# Shaping a minibinder against a bacterial hydrogenase maturation protease

A phenylalanine on a loop marks the binding site on this bacterial hydrogenase maturation protease. It lies beside leucines from the target's helices, in a nonpolar patch bordered by acidic and polar side chains.

Target sequence: MAHILILSIGNLLRRDDGVGPAALKLLSEYPKPNVDYVNGGTDGLALIDLISQYKKVTIIDAVNMQMPPGTIKRFKPEEAKIYVKSDSLSTHGFGLAEVLELLMQLGGETEIDIIGIQPKDISLGEGLSDCVRDCLNDIITLIAAQS

Starting minibinder, 94 residues: MEEFLKKIEKEKDNFKIVKLLLKFFDENYKYAKKNLKGIEDFEKAYKYVKRLVKKLKKKLKRDSSPETHRKIRKLLIGLLKYFIGKLEEVLENN

Backbone model:
Amino acid sequence: MAHILILSIGNLLRRDDGVGPAALKLLSEYPKPNVDYVNGGTDGLALIDLISQYKKVTIIDAVNMQMPPGTIKRFKPEEAKIYVKSDSLSTHGFGLAEVLELLMQLGGETEIDIIGIQPKDISLGEGLSDCVRDCLNDIITLIAAQS
Amino acid sequence: MEEFLKKIEKEKDNFKIVKLLLKFFDENYKYAKKNLKGIEDFEKAYKYVKRLVKKLKKKLKRDSSPETHRKIRKLLIGLLKYFIGKLEEVLENN
Repeated sequence: MAHILILSIGNLLRRDDGVGPAALKLLSEYPKPNVDYVNGGTDGLALIDLISQYKKVTIIDAVNMQMPPGTIKRFKPEEAKIYVKSDSLSTHGFGLAEVLELLMQLGGETEIDIIGIQPKDISLGEGLSDCVRDCLNDIITLIAAQS
Repeated sequence: MEEFLKKIEKEKDNFKIVKLLLKFFDENYKYAKKNLKGIEDFEKAYKYVKRLVKKLKKKLKRDSSPETHRKIRKLLIGLLKYFIGKLEEVLENN
């Protein structure tokens, strides 16, 4: 089993909510050894066991941080209450902040980083807004630097 | 199910919430298994939320801080909403 997980969250059919999956696709074209690349979808509770299987997890998600569209923030789970106002995991009221809080309360050893991208447009439709699309290279660079 | 959620949202005692949730999960699972079809996703959700509630109960016993108990209360309510959502999905398909 790989040591590191790159986990995308979001829905490609809702414009910028697809930024995580879009970034993951680019990263997986040049995969690193000991790294798994998983599209996690939008059901946050289903991800708890997956995340717990790894030593390190980087989560890529469109996150409403009440910042200018295209803003990228890298943060730890304990910082989620500062940054996360809403996100793509809100299936049945259990979103990213709740997933991160649950993981912290359960006391696992997994080191988690979140790369949150402020979306501009999450309406139904394919394709990223220009400002969010322009973030893709920055997201890839951030993930490459952590290795 | 709205009535039960409102009951849980008014309850302040986390151990009582845990007890009520586990009973509610078990009763609705028994109903679904006996009466509904295509419940595989719901069965997975039931087993999963039940396990998570039990783990959170252990955390409540180990950590008496008001902040931890407040955070866990919010998580318990979130797990209930998740369970209700999964149950509603299977009901709509039957």

The binder faces the site with helices 3 and 4. Each mutant is compared with the working design, the best one so far. All structures are computed models of the complex, and the outcomes are predictions drawn from them, not measurements.

## 1. Y48R

Y48R, in binder helix 3, is far superior to the starting design by the score. The tyrosine lies against target L45 and D49 and hydrogen-bonds to D49. Arginine instead rests on target L45 and A46 and hydrogen-bonds to the L45 backbone. A long, positive side chain probably suits this acidic edge of the site. The substitution is kept.

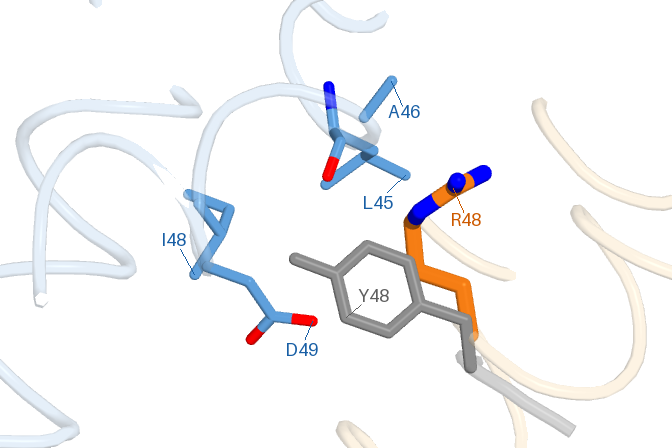
Y48R beside target L45, A46, I48 and D49, with the old side chain gray, the new one orange and target residues blue. Each close-up shows one of several predicted models, with close polar atoms joined by dashes; a bond that most other predictions lack is treated as absent in the text.

## 2. K55R

K55R leaves the score essentially level. Lysine and arginine both lean on target L106 from helix 3, and the larger charged group finds no new partner. The working design retains K55.

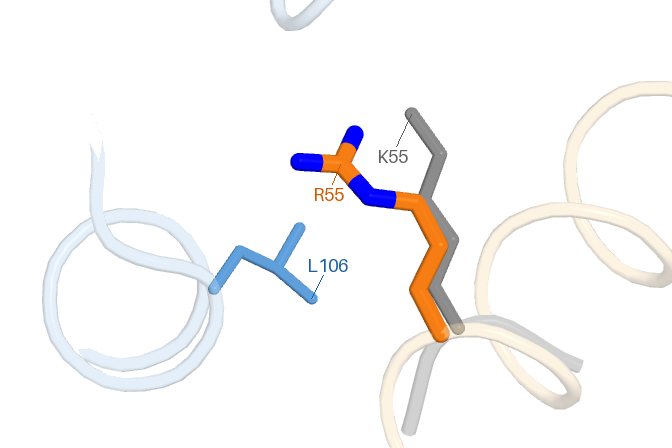
K55R next to target L106.

## 3. G78S

With G78S in helix 4, the mutant is superior by the score. Glycine only grazes target F94, whereas serine sits against it. The small side chain plausibly fills a gap beside the ring, and serine also tends to suit a helix better than glycine. S78 joins the working design.

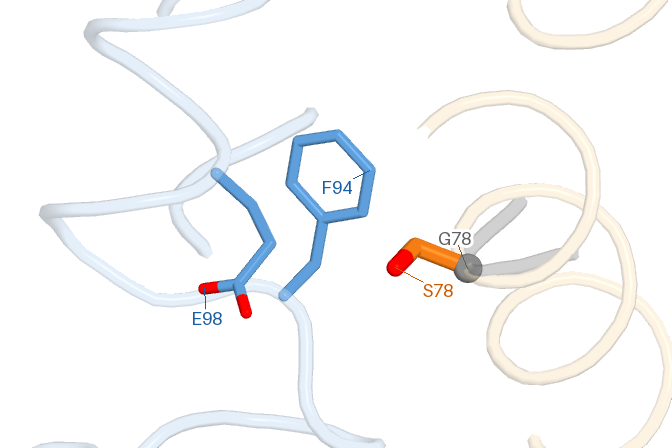
G78S with target F94 and E98.

## 4. E67K and S78T

Together, E67K and S78T are far inferior by the score. Binder position 67 has no lasting contact with the target in either form, and threonine meets target F94 as serine does. Its extra methyl group may crowd that spot, but the charge reversal at 67 could also contribute. Both are dropped.

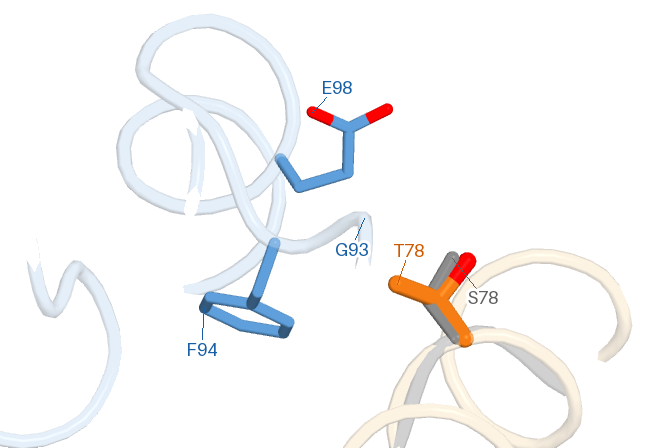
S78T near target G93, F94 and E98.

## 5. K59L

By the score, K59L is far inferior. The helix 3 lysine only brushes target Q105. Leucine settles against target Q105 and L106, while binder I72 loses its contact with Q105. Added nonpolar contact is no gain here, perhaps because this edge prefers a flexible, polar side chain. K59 stays.

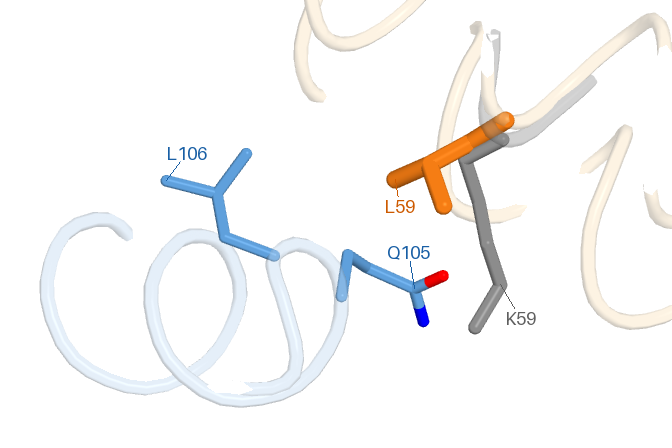
K59L with target Q105 and L106.

## 6. K55V and S78V

The mutant carrying K55V and S78V proves far inferior by the score. V55 still meets target L106, and V78 still meets target F94. Nearby, binder L52 gains target L106, but binder I72 and L79 lose target Q105 and F94, respectively. Valine, like threonine, branches close to the backbone and may fit poorly at 78, although neither is tested alone. The pair is discarded.

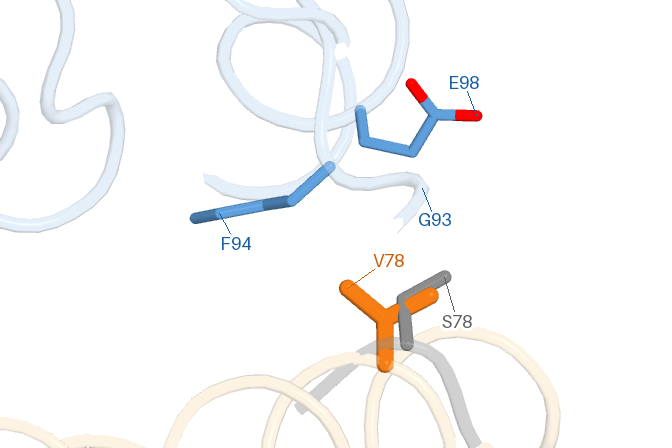
S78V near target G93, F94 and E98.

## 7. K71Y

K71Y, in helix 4, comes out inferior by the score. Tyrosine preserves the contact with target E101 and adds packing and a hydrogen bond with target K81. Losing the positive charge beside E101 may outweigh those gains. The lysine is retained.

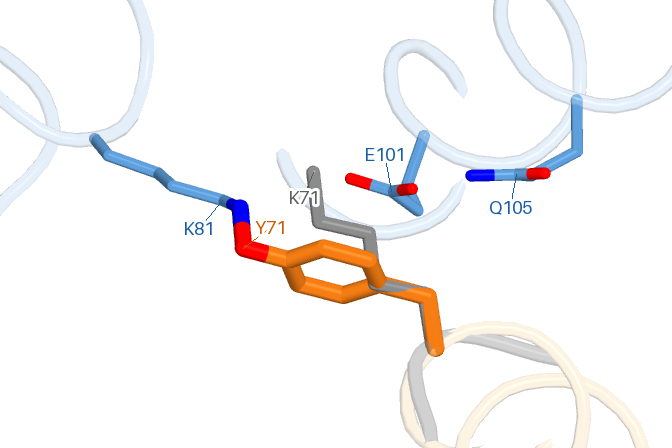
K71Y among target K81, E101 and Q105.

## 8. K71N and L79Y

Combining K71N with L79Y gives a mutant far inferior by the score. Asparagine still touches target E101 but carries no charge. Tyrosine keeps the leucine's contacts with target L45 and F94 and reaches L102, while binder K86 parts from target H92. The cost could come from the lost charge, from placing a hydroxyl among nonpolar residues, or from both. Neither substitution is kept.

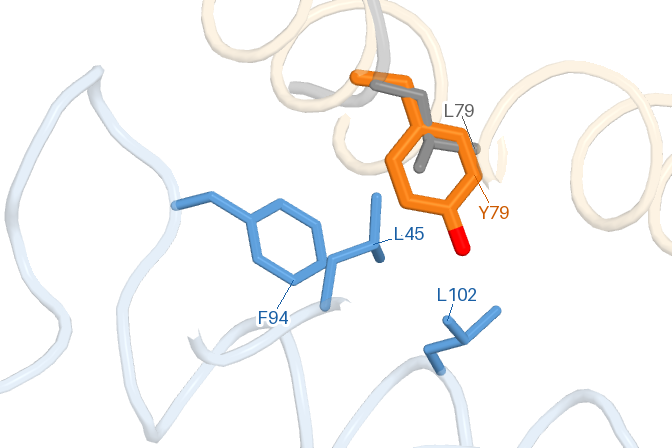
L79Y with target L45, F94 and L102.

## 9. K71R

K71R is on a par with the working design by the score. Arginine lies against target E101 as lysine does and adds a salt bridge, and binder Y82 picks up target F94. With mutants 7 and 8, this suggests that positive charge matters more at 71 than the exact contacts. K71 remains.

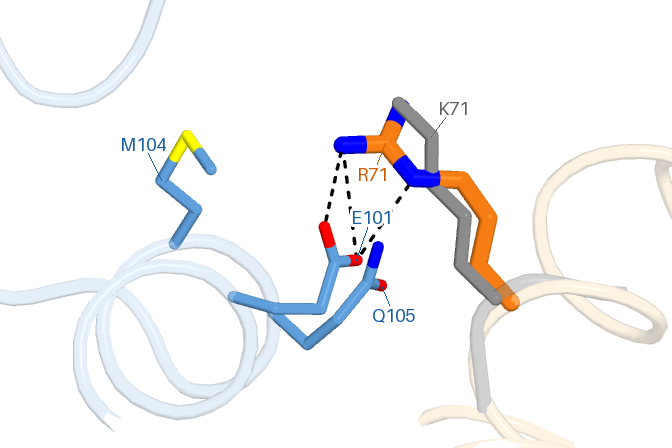
K71R beside target E101, M104 and Q105.

## 10. K55H and E89D

K55H with E89D makes little difference to the score. Histidine takes over the lysine's contact with target L106. The shorter aspartate keeps the hydrogen bond to target H92 but no longer packs against it. Binder L52 and Y82 gain target L106 and F94, respectively, without evident benefit. The working design is unchanged.

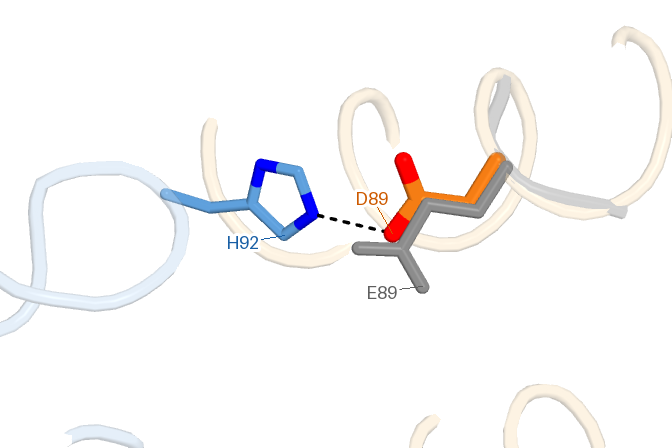
E89D next to target H92.

## 11. L79F and E89D

L79F paired with E89D is superior by the score. Phenylalanine extends the leucine's contacts with target L45 and F94 to L102, which binder L52 gives up. D89 keeps the hydrogen bond to target H92, and binder Y82 gains target F94.

Since E89D also appears in the level mutant 10, F79 is the likelier source of the gain, though it is not isolated. It spans the same nonpolar residues as the tyrosine of mutant 8, with no hydroxyl to bury. Both substitutions are carried forward.

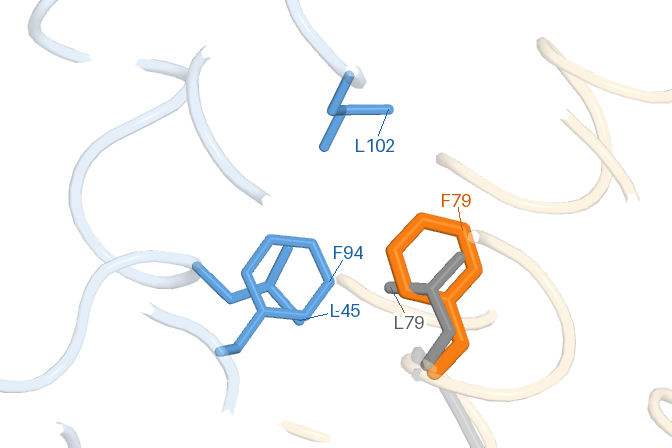
L79F with target L45, F94 and L102.

## 12. Y82K

Y82K is far inferior by the score. The helix 4 tyrosine hydrogen-bonds to target D43 and lies across D43, L45 and F94. Lysine forms a salt bridge with D43 and touches L45 and H92, but leaves F94. Binder G85 and K86 also lose their contacts with target H92, and binder L52 shifts from target L45 to L102. A charge pair apparently cannot replace a ring that serves both polar and nonpolar neighbors. Y82 stays.

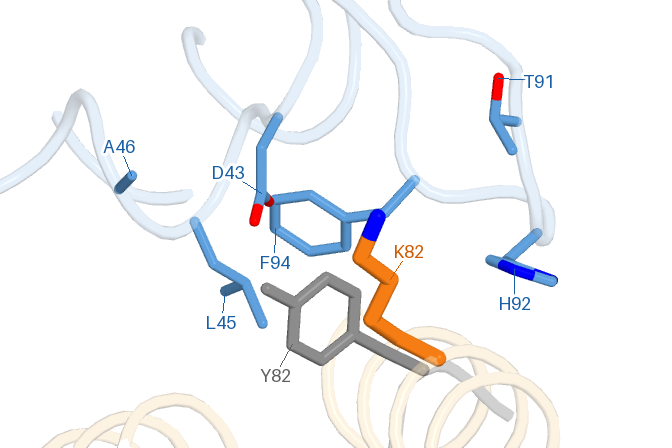
Y82K among target D43, L45, A46, T91, H92 and F94.

## 13. R51Y and L75S

By the score, the double substitution R51Y and L75S is far inferior. R51 pairs with target D49, whereas tyrosine finds no stable partner. L75 covers target E101, L102 and Q105, whereas serine offers only a hydrogen bond to Q105. Binder K71 and I72 lose their target contacts too, and binder R48 loses the salt bridge it makes with D49 in the working design. Lost charge pairing and lost nonpolar bulk are both plausible causes. Neither substitution is adopted.

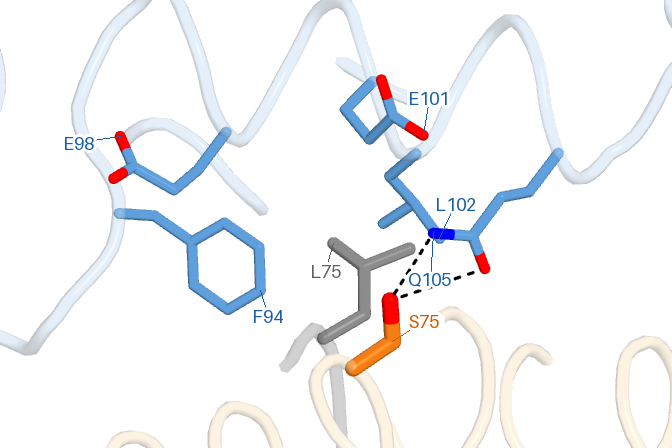
L75S with target F94, E98, E101, L102 and Q105.

## 14. L76F

L76F roughly ties with the working design by the score. Neither side chain makes sustained contact with the target from this helix 4 position. Elsewhere, binder L52 gains target L106 and binder R48 loses its salt bridge to target D49, with little net effect. L76 is retained.

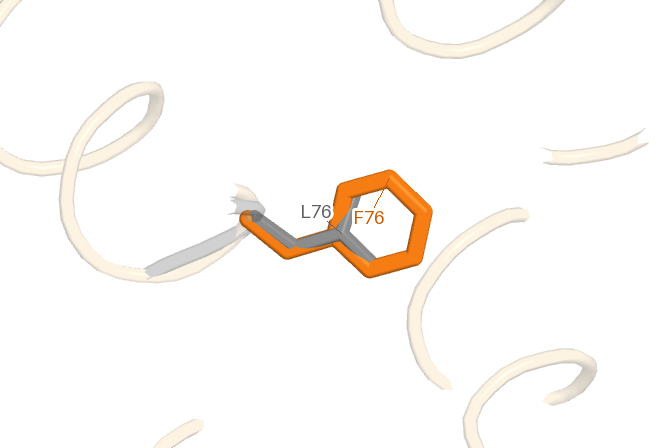
L76F, with no target residue near enough to be drawn.

## 15. T68R

The T68R mutant is inferior by the score. Threonine scarcely reaches target Q105 from helix 4, while arginine hydrogen-bonds to it. Binder K59 moves its hydrogen bond from the backbone of target Q105 to that of L106, and binder R48 loses its salt bridge to target D49. The arginine may be competing with K59 for the same edge. The substitution is dropped.

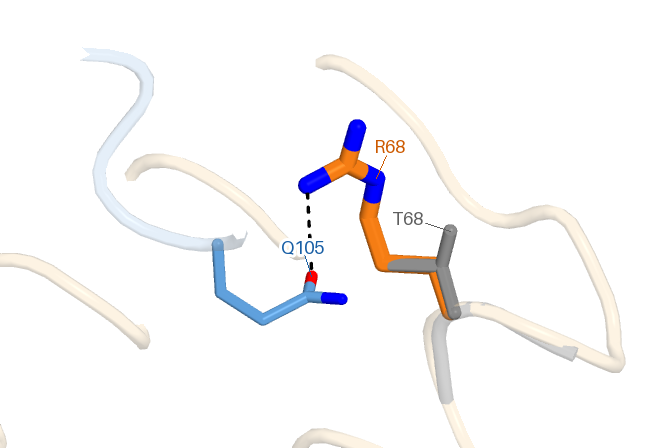
T68R next to target Q105.

## The final design

The best design is mutant 11, which carries Y48R, G78S, L79F and E89D. It is far superior to the start by the score, and its interface is predicted with confidence.

Final sequence: MEEFLKKIEKEKDNFKIVKLLLKFFDENYKYAKKNLKGIEDFEKAYKRVKRLVKKLKKKLKRDSSPETHRKIRKLLISFLKYFIGKLEDVLENN

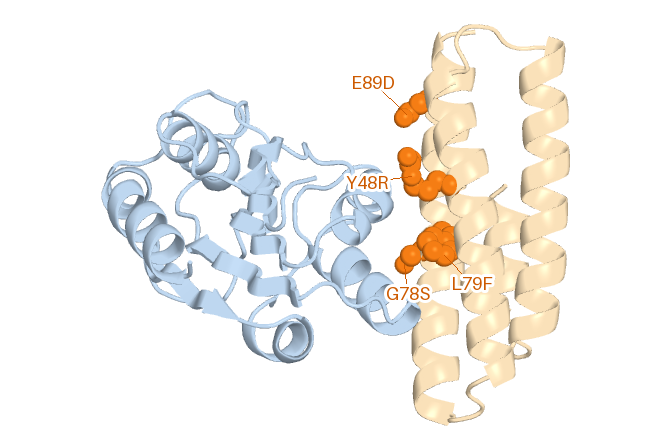
The final complex, with the target pale blue, the binder pale orange and the side chains that differ from the start as orange spheres.

## What this target wants from a binder

The predictions favor a nonpolar center over target L45, F94 and L102, supplied by binder L52, L56, L75 and F79. Beside target F94, they prefer a small serine at binder position 78 and a tyrosine at 82, whose hydroxyl also reaches target D43.

Around that center, they favor positive side chains facing the target's acids: binder R48 and R51 at D49, K86 at D43, and lysine or arginine at 71 by E101. Hydrogen bonds complete the rim, from binder K59 to target Q105 and from binder D89 and the G85 backbone to target H92. Binder positions 55 and 76 tolerate some variation.

The predictions disfavor leucine at binder position 59, arginine at 68, tyrosine at 71 and lysine at 82, even though each makes new contacts. Threonine or valine at 78, tyrosine at 79, and the loss of R51 or L75 also look best avoided, though that evidence comes only from paired substitutions.